Mutations at the interface between an antibody Fv and a laminin EGF-like domain-containing protein

Target, from a bilaterian laminin EGF-like domain-containing protein: MLRLLVACSCHPVGALGKMCNQTTGQCPCKDGVTGLTCNRCAKGYQQSKSPIAPCISKAMFRVGEPKKNS

Starting Fv, comprising VH and VL: VH: DVKLQESGGGLVQPGGSLKLSCAASGFTFSEHSFSWVRQTPEKRLEWVAYINKDGDIKYYPDTVKGRFTISRDNAKNTLYLQMNSLKEDTAMYYCARELYFLSDEDNTEVWGAGTTVTVSS VL: DIQMTQSPSSLSASLGGKVTITCKASQDIILSLAWYQHKPGKGPRLLIHYASILEPGIPSRFSGSGSGRDYSFSISNLEPEDIATYYCLQRGIPDTFGGGTKLEIK

The site spanned target loops around His11, Val13, Asn39 and Lys49 to Pro54, a strand carrying Gln46 and Gln47, and a helix carrying Lys58, Phe61 and Arg62. CDR-H3 lay against the loops, CDR-H2 faced the helix, and CDR-H3 and CDR-L3 met at target Lys49. Numbering is sequential along each chain; binder residues are marked VH or VL, and unmarked contact partners belong to the target. All structures and binding effects are computed estimates that would need confirming by experiment.

The starting Fv served as the initial working design. VH Tyr59His + Leu102Ser changed a tyrosine that grazed Phe61, Gly64 and Glu65, and a leucine that lay against Val13, Val33, Asn39, Arg40 and Pro54, with a backbone hydrogen bond to His11. With both mutations in place, the binder was predicted to underperform the working design. No reliable pose emerged. Losing the leucine's broad packing was a plausible cause, although neither mutation was tested alone.

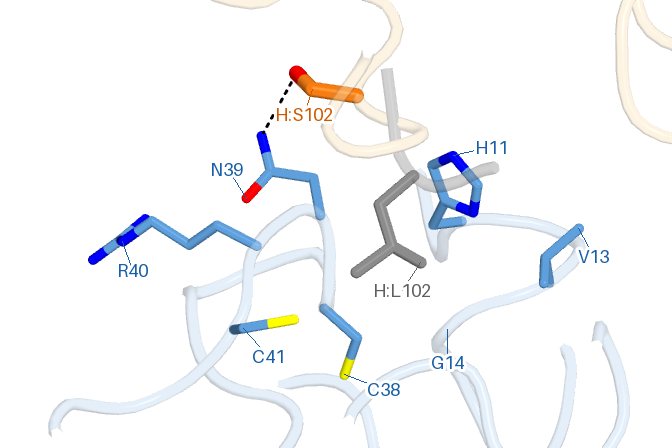
VH Leu102Ser near target His11, Val13, Asn39 and Arg40, with the old side chain gray, the new one orange and target residues blue. In every panel, a dashed line is a polar contact in that particular model; only those that persist from model to model count as bonds in the text.

VH Phe101Val + Leu102Glu replaced the same leucine and its neighbor, which rested on Val13, Lys49, Ser50 and Pro51. The mutant's predicted affinity sank below that of the working design. Its placement was uncertain, but a shorter side chain beside a new charge probably suited this partly nonpolar surface poorly.

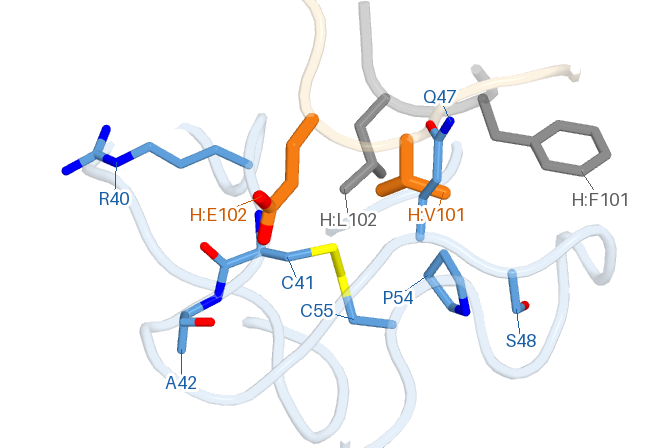
VH Phe101Val + Leu102Glu laid onto the earlier design's pose, near target Arg40, Gln47, Ser48 and Pro54.

VH Tyr100Phe removed the hydroxyl from a ring that leaned on Gln47. Modelled binding resembled that of the working design, and the tyrosine was retained. The hydroxyl appeared dispensable, though no dependable structure showed why.

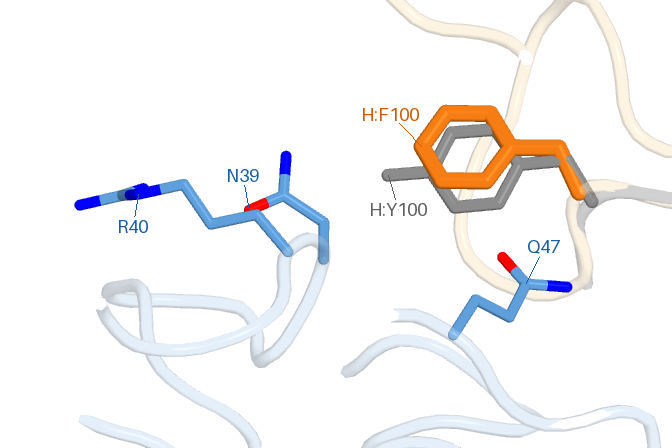
VH Tyr100Phe with target Asn39, Arg40 and Gln47.

VH Leu99Asn + Phe101His put polar groups in place of a leucine that brushed Gln47 and the ring covering Val13 and Lys49 to Pro51. When these mutations entered the binder, computed affinity fell. The complex could not be modelled with confidence; reduced hydrophobic packing by CDR-H3 was one possible explanation.

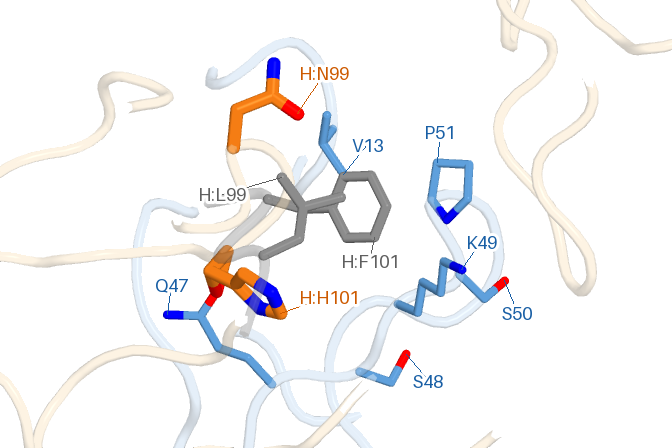
VH Leu99Asn + Phe101His with target Val13 and Gln47 to Pro51.

VL Arg91Tyr + Ile93Pro altered CDR-L3, where the arginine lay against Lys49 and the isoleucine against Phe61. Relative to the working design, the pair strengthened the predicted association and was carried forward. The tyrosine packed against Lys49 and hydrogen-bonded to its backbone, while the proline kept the Phe61 contact. VH Glu98 gained packing with Lys49, VH Leu102 traded its His11 hydrogen bond for packing, and VH Asp56 lost its salt bridge to Arg62. Removing a positive charge beside Lys49 may have helped, as may stiffening the loop with proline, but their contributions were not separated.

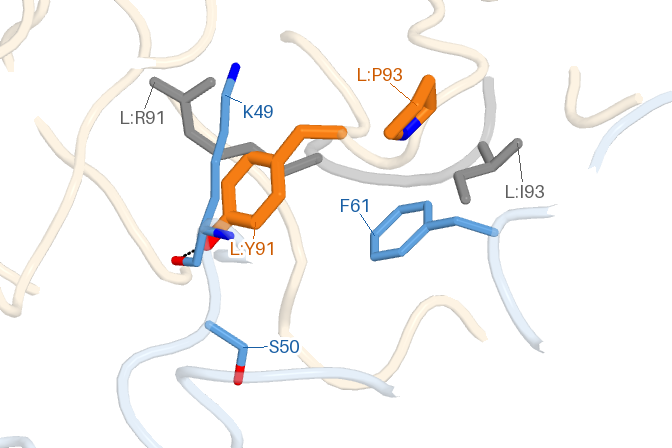
VL Arg91Tyr + Ile93Pro with target Lys49, Ser50 and Phe61.

VH Leu99Pro + VL Tyr91Trp exchanged a leucine that now skimmed Lys49 and the tyrosine bonded to that lysine's backbone. The swap yielded a weaker predicted binder. The proline made a backbone hydrogen bond to Gln47 and contacted Lys49, and VH Leu102 regained its His11 bond. The tryptophan lay against Lys49 and Ser50 without the tyrosine's hydrogen bond. That loss, or strain from proline in CDR-H3, may have outweighed the gains.

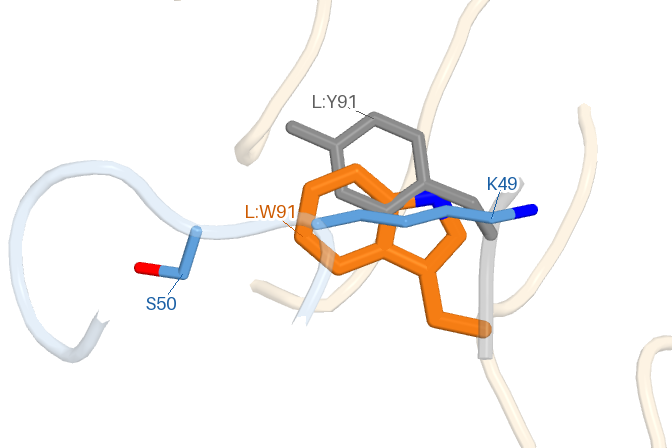
VL Tyr91Trp with target Lys49 and Ser50.

VH Tyr100Asn substituted a small amide for the ring resting on Gln47. With it in place, the binder was predicted to match the working design, which stayed unchanged. The asparagine still touched Gln47 and also hydrogen-bonded to it, while VH Leu102 lost contact with Val33. The polar bond perhaps compensated for reduced packing.

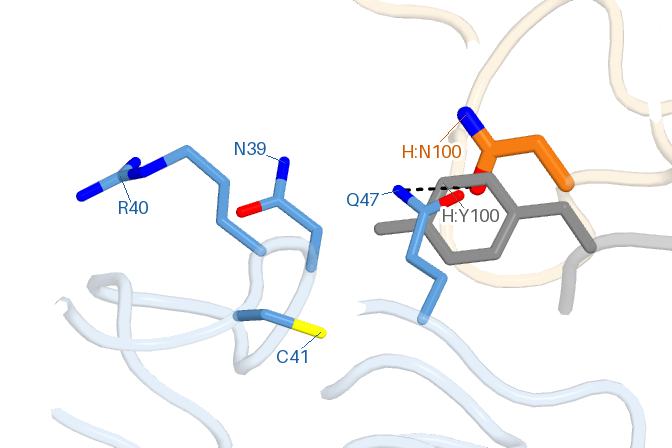
VH Tyr100Asn with target Asn39, Arg40, Cys41 and Gln47.

VH Ile57Ser + Asp104His changed an isoleucine lying on Lys58 and Phe61 and an aspartate hydrogen-bonded to Asn39. Computed affinity stayed about level, and the pair was not adopted. The histidine preserved the Asn39 bond. The serine gave up the helix contacts, but it and VH Tyr59 formed hydrogen bonds to Gln46, possibly an even exchange.

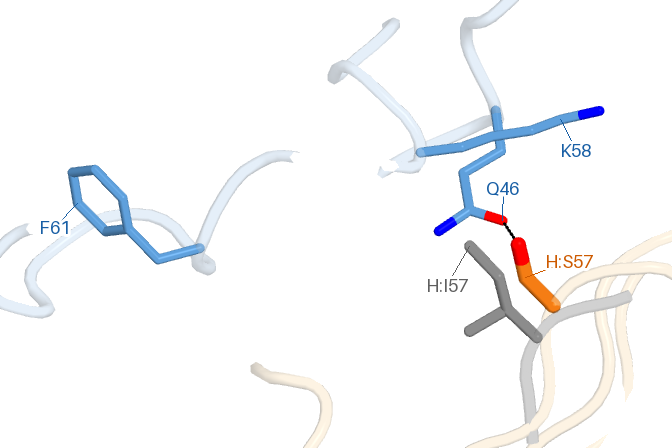
VH Ile57Ser with target Gln46, Lys58 and Phe61.

VH Tyr59Phe removed the hydroxyl from a CDR-H2 residue that had no persistent target contact in the working design. Predicted binding surpassed that of the working design, and the mutation was kept. The phenylalanine settled against Phe61, Arg62 and Gly64. Elsewhere, VH Leu102 recovered its backbone bond to His11 and VL Asp95 lost its salt bridge to Lys49. Without a hydroxyl to desolvate, the ring probably sat more readily against the end of the helix.

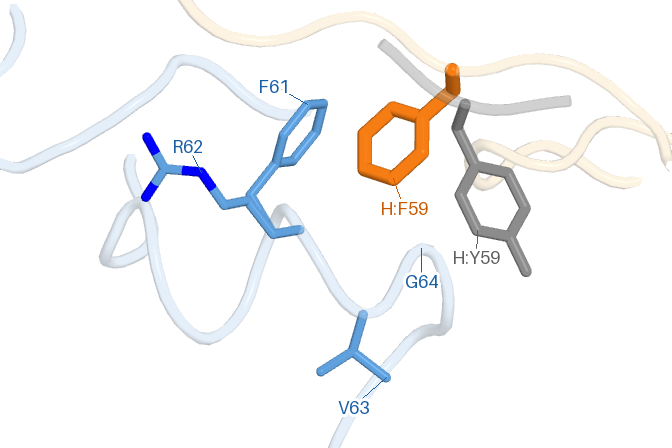
VH Tyr59Phe with target Phe61, Arg62, Val63 and Gly64.

VH Ser33Asp placed a carboxylate in CDR-H1, where the serine hydrogen-bonded to Gln47. Relative to the working design, it did not appreciably alter the modelled association and was set aside. The aspartate bonded to both Gln46 and Gln47, but VL Tyr91 lost its bond to the Lys49 backbone, which may have cancelled the benefit.

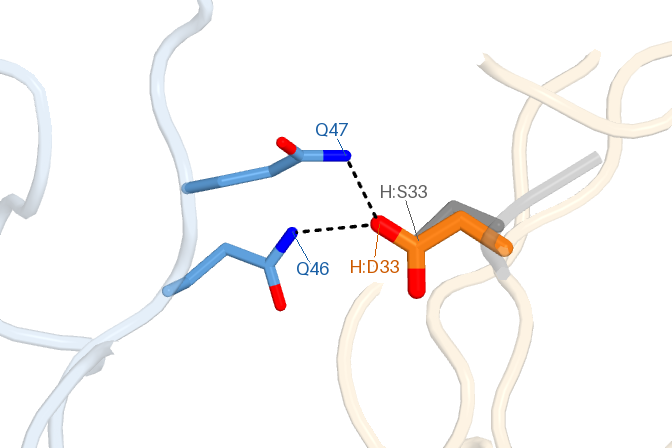
VH Ser33Asp with target Gln46 and Gln47.

VH Asp54Thr neutralized a CDR-H2 residue that formed a salt bridge with Lys58. With threonine in the binder, predicted affinity fell. The new side chain only grazed Lys58, and VH Tyr50 lost a hydrogen bond to Gln46. Because the mutation was made alone, it suggested that the charge pair helped hold CDR-H2 against the target.

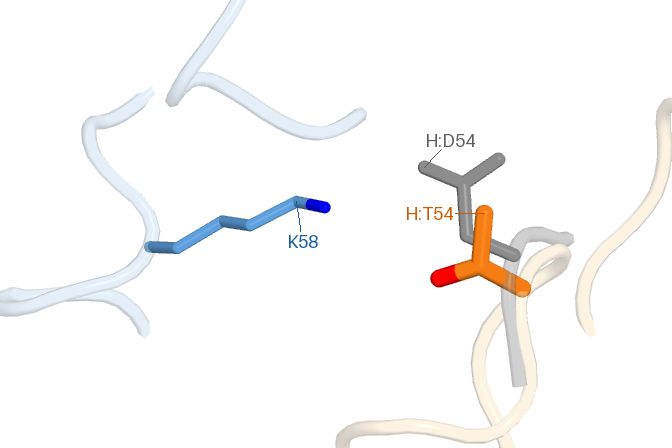
VH Asp54Thr with target Lys58.

VH Tyr100Phe was tried again in the updated working design, where the tyrosine still leaned on Gln47. The resulting mutant was expected to bind much like its parent and was not retained. The phenylalanine kept the Gln47 contact, and VH Leu99 gained packing against Lys49. The hydroxyl again seemed to contribute little.

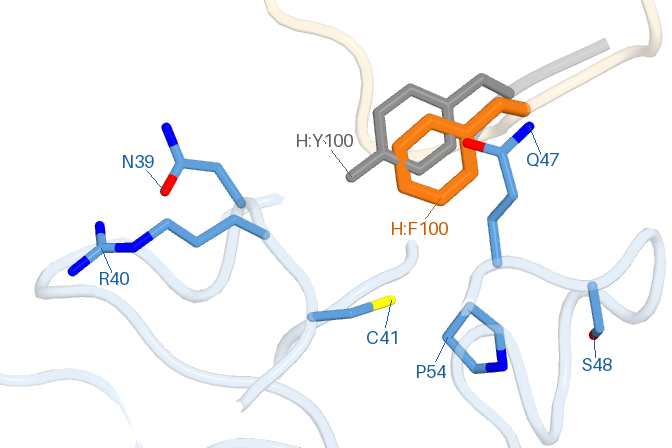
VH Tyr100Phe with target Asn39, Arg40, Gln47 and Pro54.

VH Ser103Lys introduced a long, charged side chain where serine lightly touched His11. With it in place, the binder roughly matched the working design in predicted affinity, and the serine stayed. The lysine also only skimmed His11, while VH Asp104 lost its hydrogen bond to Asn39. The side chain at this position probably remained largely exposed to solvent.

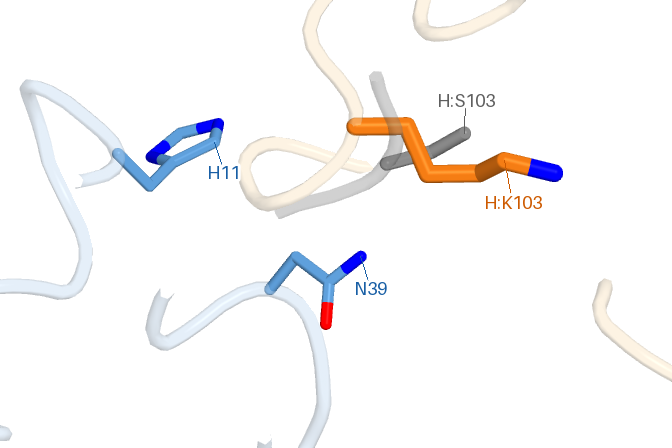
VH Ser103Lys with target His11 and Asn39.

VH Glu98Trp + VL Pro93Phe replaced a glutamate that packed and formed a salt bridge with Lys49, and the proline resting on Phe61. The mutant's computed affinity dropped below that of the working design. The tryptophan lay against Ser48 and Lys49, the phenylalanine found no lasting contact, and VL Tyr50 lost contact with Ser50. VH Glu109 took up a salt bridge with Lys49, apparently without making up for the losses. Either mutation could have been responsible.

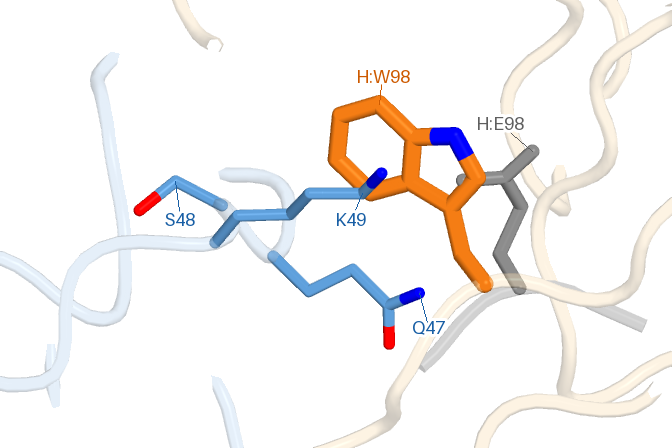
VH Glu98Trp with target Gln47, Ser48 and Lys49.

VH Phe101Leu exchanged the aromatic residue that covered Val13, Lys49, Ser50 and Pro51 and now made a backbone hydrogen bond to His11. Modelled binding surpassed that of the working design, and the leucine was adopted. It packed against the same residues but lacked the hydrogen bond, so the contacts did not explain the gain. A better fit by the flexible aliphatic side chain was one possibility.

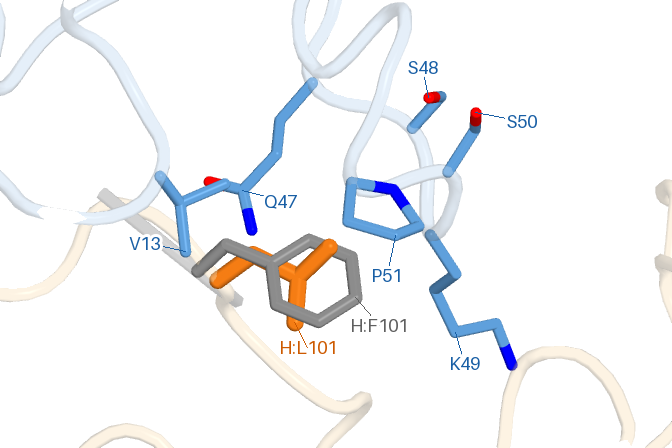
VH Phe101Leu with target Val13 and Gln47 to Pro51.

The best design overall combined VH Tyr59Phe + Phe101Leu with VL Arg91Tyr + Ile93Pro. It was predicted to bind far better than the starting Fv, with moderate confidence in the modelled interface.

Final Fv: VH: DVKLQESGGGLVQPGGSLKLSCAASGFTFSEHSFSWVRQTPEKRLEWVAYINKDGDIKFYPDTVKGRFTISRDNAKNTLYLQMNSLKEDTAMYYCARELYLLSDEDNTEVWGAGTTVTVSS VL: DIQMTQSPSSLSASLGGKVTITCKASQDIILSLAWYQHKPGKGPRLLIHYASILEPGIPSRFSGSGSGRDYSFSISNLEPEDIATYYCLQYGPPDTFGGGTKLEIK

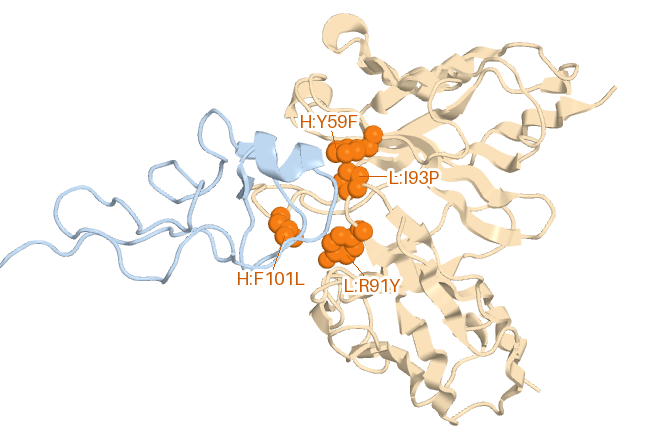
The final complex, with the target pale blue, the binder pale orange and side chains that differ from the start as orange spheres.

Overall, the predictions favored a binder that engaged Lys49, the surrounding loops and the helix together. Around Lys49 they favored an acid at VH 98 and a hydrogen-bonding tyrosine at VL 91, the latter paired with proline at VL 93 against Phe61. On the loops they favored leucines at VH 101 and 102, although VH 102 was never varied alone. At the helix they favored aspartate at VH 54 opposite Lys58 and phenylalanine at VH 59 against Phe61 and Arg62. VH 33, 100 and 103, and VH 57 and 104 together, tolerated the changes tried without predicted gain, even where hydrogen bonds were added. The models argued against neutralizing VH 54 and, on the evidence of paired mutations only, against small or polar residues at VH 101 and 102 and bulkier aromatics at VH 98, VL 91 and VL 93.